Student: The target is mitochondrial ATP synthase subunit s from Nematoda: MPMEVLTAHTQMRYVDHSFDNIRRFRRYRHFQHLQYDQRMIPERLLFLGPDLAAAHFLVHRGASVKFVGDDTWYKKDKNSRYNLPGTKIPGLYLEAIDASGTELMFEGFENLQSLNHLRMLRLADCPYIDDWALSRIGGMMDRLEMLDLSGCHRVSAKGK

The starting minibinder is: PRRVAGAGEDPVERMERVARRRGLDLYDPDLSAEELWRIYDEAKRELEAAGVPLLRPIVFFDD

Predicted complex (target, then binder):
């Protein structure tokens, strides 16, 4: 019993967790990169306006977006190209966003400010959406009519 | 009494009916953004026509 216990504890104690530690470090560094990468850039917001700036930010990261009065969903093609206007267009308003499966996180929502015509936000299977992001959605998107959080495992059942 | 249709009218149930009419499953994880938008927009119009405005957002999530 003592030798068996010592052997098991010694094996468990000396089990090489280097892969787990490397994996955790890489996830942490990746998370920090996303936080920086998703920062709002004031010059782009001023130049494009809030709706188009959000559209460029989202589509560049794999989301698809729809504007009021336009039935087209704008998204990257298979060559990572997308056809969005490059300058501010008066009267161009985002109506719906599908960011499902993207790495959108709390910090990225600063890019989604002043979307006063947004009605639908789909965030299905977004690994970095958490209760902090939900709080920001609630504060920033008061005209939102539909929110899809299916598969957002960092969101608590009570966070809504 | 001036009770507009909406007692027992569940917005999600309306969306389920609209999805079925379109040959779609509202809970299909592969439902496209366009399909989901069309289902929602049609359901919203039907609820408004029945005097049942959406007072709170419709939220989908896992348990």
């Amino acid at each position: 019993m003592p030798m068996e216990v010592l052997t098991a504890h010694t094996q468990m104690r000396y089990v090489d967790h280097s892969f787990d530690n490397i994996r955790r470090f890489r996830r942490y560094r990746h998370f920090q990169h996303l936080q920086y990468d998703q920062r709002m850039i004031p010059e782009r917001l001023l130049f494009l306006g809030p709706d188009l700036a959000a559209a460029h930010f989202l589509v560049h990261r794999g989301a698809s977006v729809k504007f009021v009065g336009d039935d087209t969903w704008y998204k990257k093609d298979k060559n990572s190209r997308y056809n969005l206007p490059g300058t501010k267009i008066p009267g161009l308003y985002l109506e719906a966003i599908d960011a499902s499966g993207t790495e959108l996180m709390f910090e990225g929502f600063e890019n989604l400010q002043s979307l006063n015509h947004l009605r639908m936000l789909r965030l299905a299977d977004c690994p970095y959406i958490d209760d902090w992001a939900l709080s920001r959605i609630g504060g920033m998107m008061d005209r939102l009519e539909m929110l899809d959080l299916s598969g957002c495992h960092r969101v608590s059942a009570k966070g809504k | 009494p001036r009770r507009v249709a909406g007692a027992g009218e569940d917005p999600v149930e309306r969306m389920e009916r609209v999805a079925r009419r379109r040959g779609l499953d509202l809970y299909d994880p592969d439902l496209s953004a366009e399909e989901l938008w069309r289902i929602y927009d049609e359901a919203k119009r039907e609820l408004e026509a029945a005097g049942v405005p959406l007072l709170r957002p419709i939220v989908f999530f896992d348990d």

Tutor: All the structures and changes in binding we discuss are computed, not measured.

Student: What happens with A33S, W37Y and P57E?

Tutor: That design ranks far lower, with no reliable pose. In the starting binder's second helix, Ala33 touches the target's Trp73 and Asp98, while Trp37 spreads across its Lys66, Trp73, Glu95, Ala96, Arg119 and Met120. Loop residue Pro57 rests on the target's Glu145, so a glutamate there might be repelled, but no mutation is tested alone.

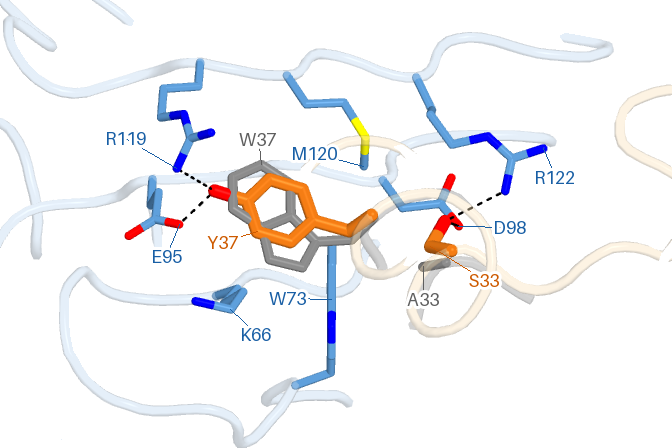
W37Y and A33S near the target's Trp73, Asp98 and Met120, with old side chains gray, new ones orange and target residues blue. Throughout, dashed lines are the polar contacts of just the one model drawn; the text follows the consensus of the predictions, so the two can differ.

Student: How about A33R, Y40W and D62E?

Tutor: They rank lower. Arg33 gains a salt bridge to the target's Asp98 but sits near its like-charged Lys75. Trp40 in the helix and Glu62 near the tail keep their predecessors' contacts. Despite gains elsewhere, binder Leu31 loses its backbone hydrogen bond to the target's Arg122, which may contribute.

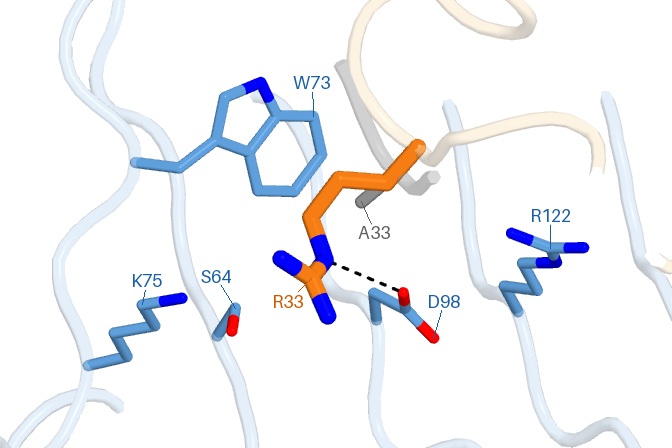
A33R beside the target's Trp73, Lys75 and Asp98.

Student: And W37R, I58L and F60A?

Tutor: The result ranks far lower, and its placement is uncertain. Binder Ile58 and Phe60 lie in a strand that pairs, backbone to backbone, with the target's Glu145, Leu147 and Leu149. Leucine and alanine favor strands less, and Arg37 would bring positive charge near the target's Lys66 and Arg119. Either could hurt.

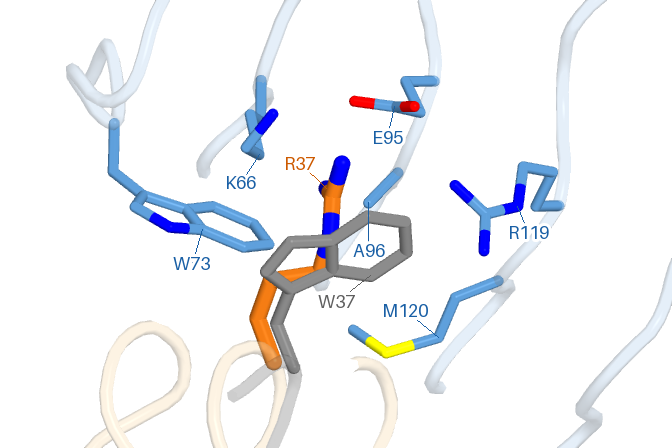
W37R overlaid on the earlier pose, near the target's Lys66, Glu95 and Arg119.

Student: What do W37F and P57D do?

Tutor: This pair ranks lower. Phe37 reaches the same target residues as tryptophan, whereas Asp57 only grazes the target's Leu144 and Glu145. Trading proline's packing for an acid beside an acid is a plausible cost.

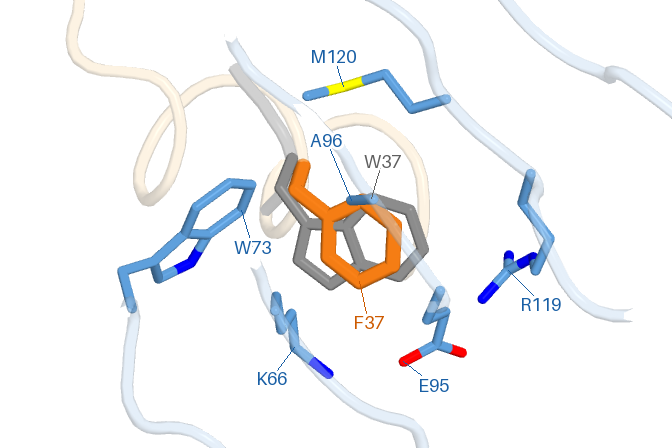
W37F among the target's Lys66, Trp73, Glu95 and Met120.

Student: What about L36I with I58T?

Tutor: It ranks far lower, without a dependable pose. The binder's helical Leu36 normally nestles against the target's Met120, Arg122 and Met146. Isoleucine branches closer to the backbone and may fit poorly, while threonine makes the binder's strand more polar.

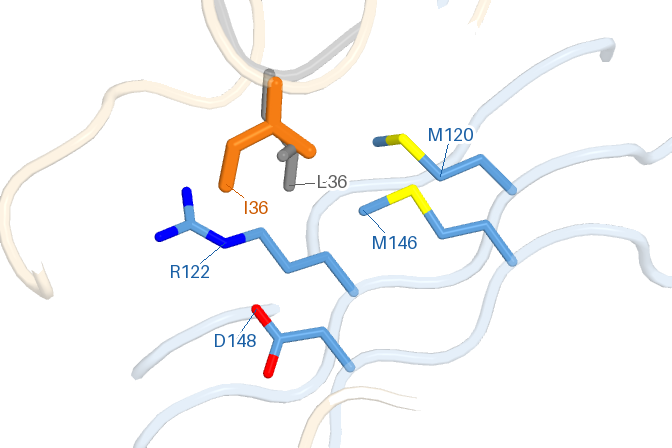
L36I near the target's Met120, Arg122 and Met146.

Student: Next are L31M, V59I and F61W.

Tutor: The rank is about the same, so the starting sequence remains the working design. Met31 keeps the loop's backbone bond to the target's Arg122. In the strand, Ile59 settles against the target's Leu147, and just beyond it Trp61 touches the target's Leu149 as well as Lys160. The extra packing brings no clear net gain.

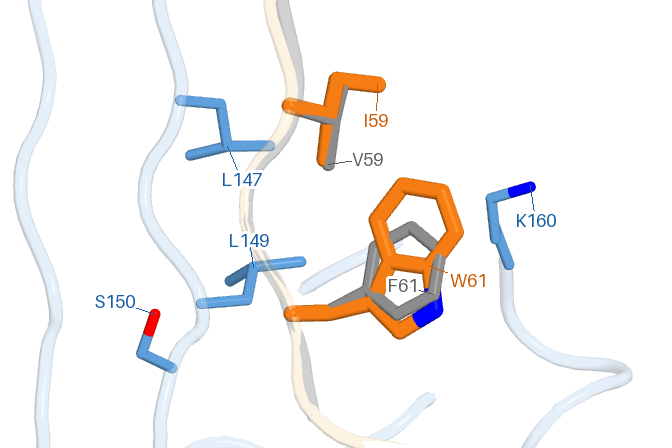
F61W and V59I with the target's Leu147, Leu149 and Lys160.

Student: Where do S32T and W37M lead?

Tutor: To a design that ranks higher and becomes the working design. Loop residue Thr32, like serine, only brushes the target's Arg122. Met37 covers less than tryptophan, retaining just the target's Glu95 and Met120, and binder Leu36 and Phe60 also shed some packing. A flexible side chain might fit more comfortably, but the contacts don't explain the gain.

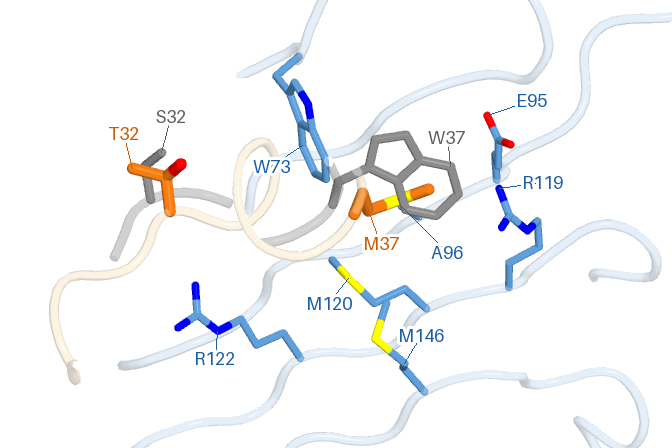
W37M and S32T with the target's Glu95, Met120 and Arg122.

Student: From there, what about E34M, L36A and F61L?

Tutor: Together they rank far lower, and no convincing complex emerges. Binder Glu34, in the helix, lies against the target's Trp73, and Phe61 against its Lys160. Alanine at 36 is probably too short to replace leucine on the target's Met120 and Met146, though the other mutations may matter too.

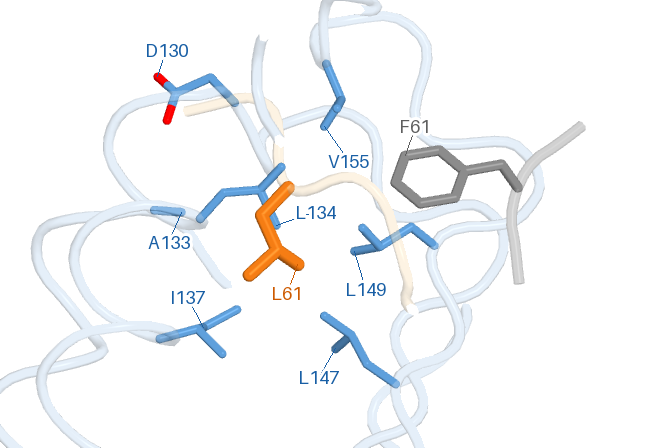
F61L overlaid on the earlier pose, near the target's Leu134, Leu147 and Leu149.

Student: And E34Y, Y40F and D63L?

Tutor: These rank far lower, with the pose unresolved. Phenylalanine lacks the hydroxyl that lets binder Tyr40 hydrogen-bond to the target's Glu145. Tyr34 also adds bulk by the target's Trp73, while the terminal Asp63 has no steady contact to lose. The missing hydroxyl is one suspect.

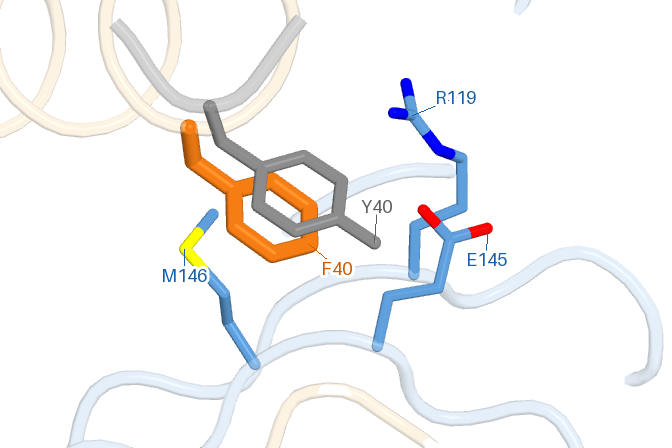
Y40F overlaid on the earlier pose, beside the target's Glu145 and Met146.

Student: How do D41N, K44A and V59I fare?

Tutor: They rank far lower and yield no trustworthy pose. On the binder's helix, Asp41 forms a salt bridge with the target's Arg119, and Lys44 with its Glu145. Both charges disappear here. Since V59I appeared earlier without a net penalty, those losses are the likelier cause.

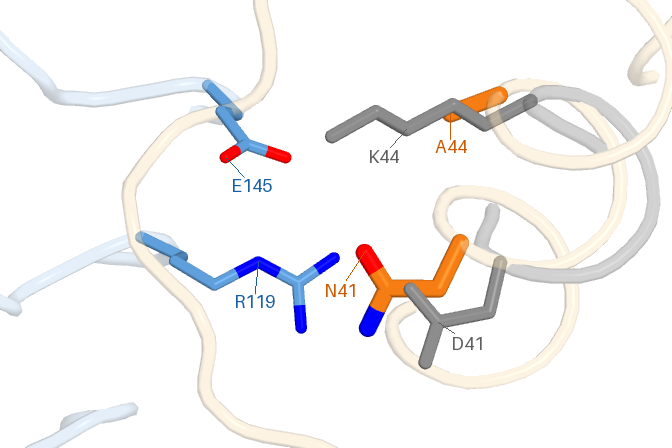
K44A and D41N overlaid on the earlier pose, facing the target's Arg119 and Glu145.

Student: What comes of P29M and L36R?

Tutor: The design ranks far lower, with no settled position on the target. The binder's loop residue Pro29 hardly reaches the target's Arg122. Arg36 would put a charge against the target's greasy Met120 and Met146, close to that same arginine, which seems a poor match.

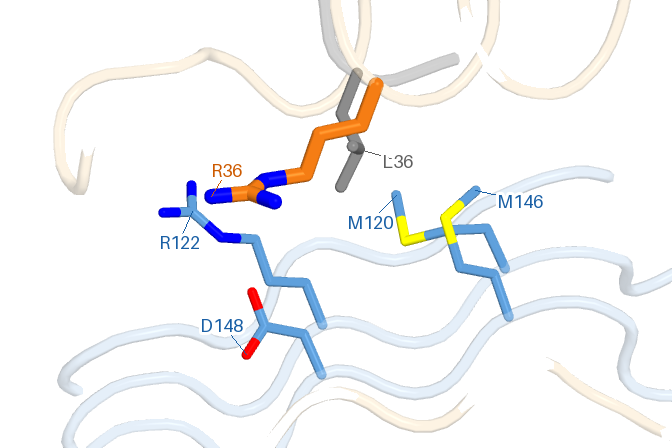
L36R near the target's Met120, Arg122 and Met146.

Student: Suppose we combine L36A, P53K and F60V?

Tutor: That ranks far lower. Ala36 loses the target's Met120 and only skims its Met146. Val60 preserves the strand pairing and its contact with the target's Asp148, and loop position 53 makes no lasting contact either way. This points toward the lost leucine packing, without isolating it.

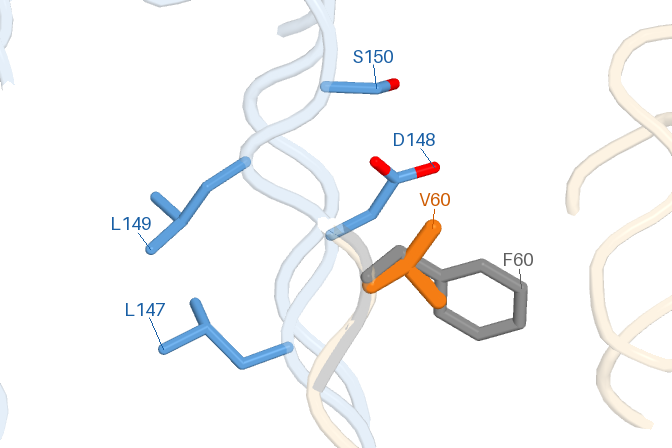
F60V alongside the target's Leu147, Asp148 and Leu149.

Student: What about E34A, I58V and F61W?

Tutor: This combination ranks higher and is the new working design. Ala34 still touches the target's Trp73, Val58 keeps the strand's backbone bonds, and Trp61 again adds the target's Leu149. Binder Leu36 and Phe60 regain the target's Arg122 and Met146 respectively, while Met37 exchanges the target's Met120 for Lys66. F61W brought no net gain in its earlier company, so it cannot simply take the credit.

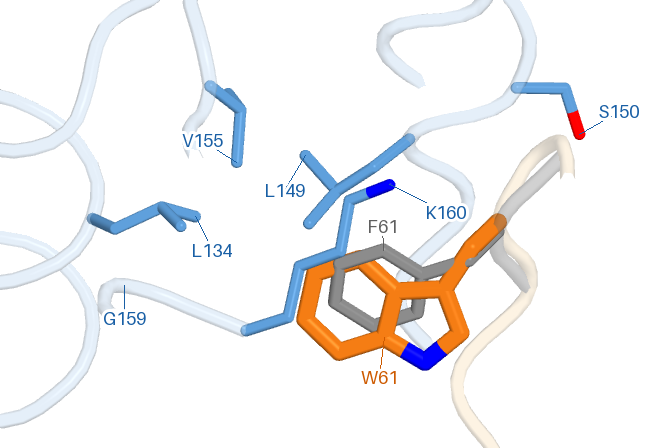
F61W near the target's Leu149 and Lys160.

Student: And A33P, P57R and F60I?

Tutor: They rank higher, so all three enter the working design. Arg57 leaves proline's spot on the target's Glu145, hydrogen-bonds to the backbone of its Met141 and Leu144, and lies along its Leu144 and Leu147. Pro33 keeps alanine's contacts at the helix's start, where proline often fits, and strand-friendly Ile60 keeps phenylalanine's. Binder Val58 also reaches the target's Met146 and Met37 regains its Met120, though Val59 loses its Leu147. Arginine's new bonds may help, but the credit is shared.

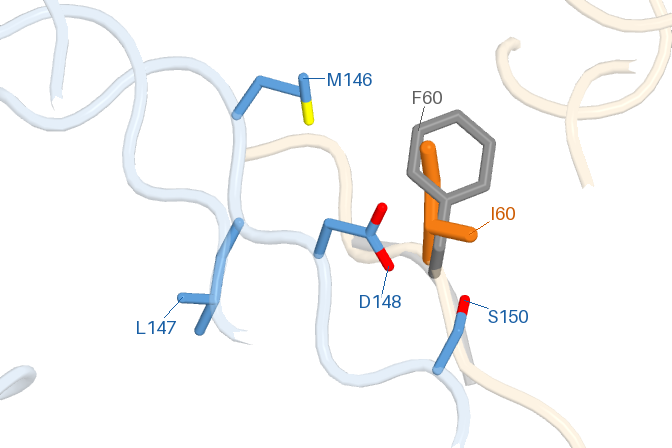
F60I beside the target's Met146, Leu147 and Asp148.

Student: How does V58Y with D62S do?

Tutor: It ranks far lower. Tyr58 maintains the strand pairing but loses valine's packing on the target's Met146. Ser62 bonds to the target's Gly151 through its backbone, but lacks aspartate's contact with the target's Ser150. Binder Met37 also slips off the target's Met120. Backbone pairing alone appears insufficient.

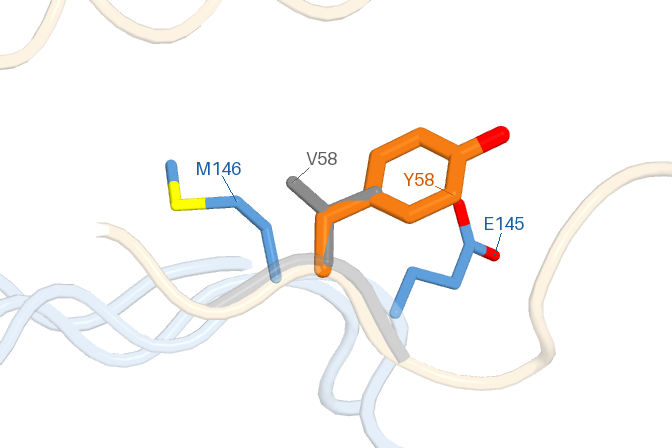
V58Y next to the target's Glu145 and Met146.

Student: What about A34D, V58R and I60K?

Tutor: The variant ranks far lower and has no credible pose. Asp34 places a charge by the target's Trp73, while Arg58 and Lys60 replace nonpolar strand residues that rest on its Met146. Charged side chains probably suit that surface poorly.

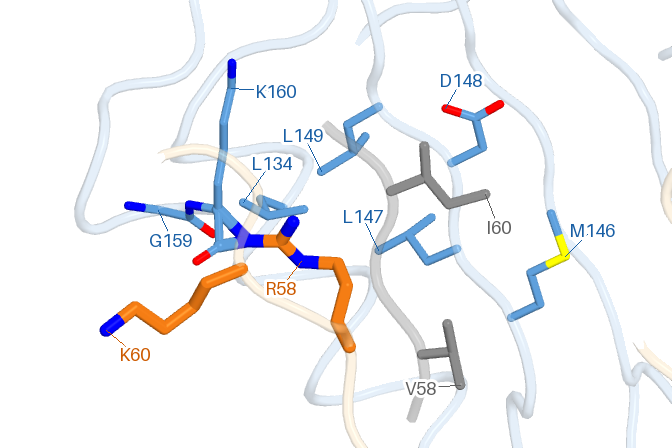
V58R and I60K near the target's Met146, Leu147 and Asp148.

Student: Which design is best overall?

Tutor: The one carrying S32T, A33P, E34A, W37M, P57R, I58V, F60I and F61W. It ranks far higher than the start, with a confidently predicted interface.

Its sequence is: PRRVAGAGEDPVERMERVARRRGLDLYDPDLTPAELMRIYDEAKRELEAAGVPLLRRVVIWDD

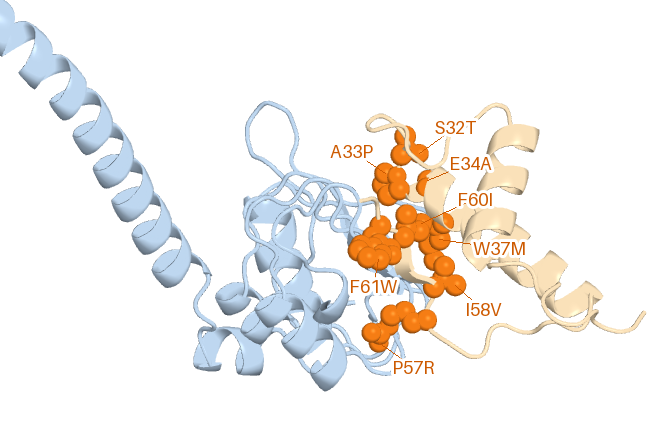
The final complex, with the target pale blue, the binder pale orange and side chains that differ from the start as orange spheres.

Student: So what does this target want from a binder?

Tutor: The predictions favor a helix and a strand gripping together, although most individual preferences are inferred from combined mutations.

On the binder's helix, they favor compact residues at 33 and 34 against the target's Trp73, leucine at 36 on its Met120 and Met146, and flexible methionine at 37. Binder Tyr40 and Lys44 supply a hydrogen bond and a positive charge to the target's Glu145, while Asp41 complements its Arg119.

On the strand, they favor branched, nonpolar Val58 and Ile60, pairing with the target's backbone from Glu145 to Leu149 and covering its Met146. On either side, binder Arg57 reaches the target's backbone, Trp61 finishes against its Ala157 and Lys160, and Asp62 meets its Ser150 and Gly151.

The predictions argue against replacing Leu36, putting acids at 57, placing charged or polar residues at 58 or 60, and removing the helix's salt bridges. Extra contacts alone do not guarantee better predicted binding.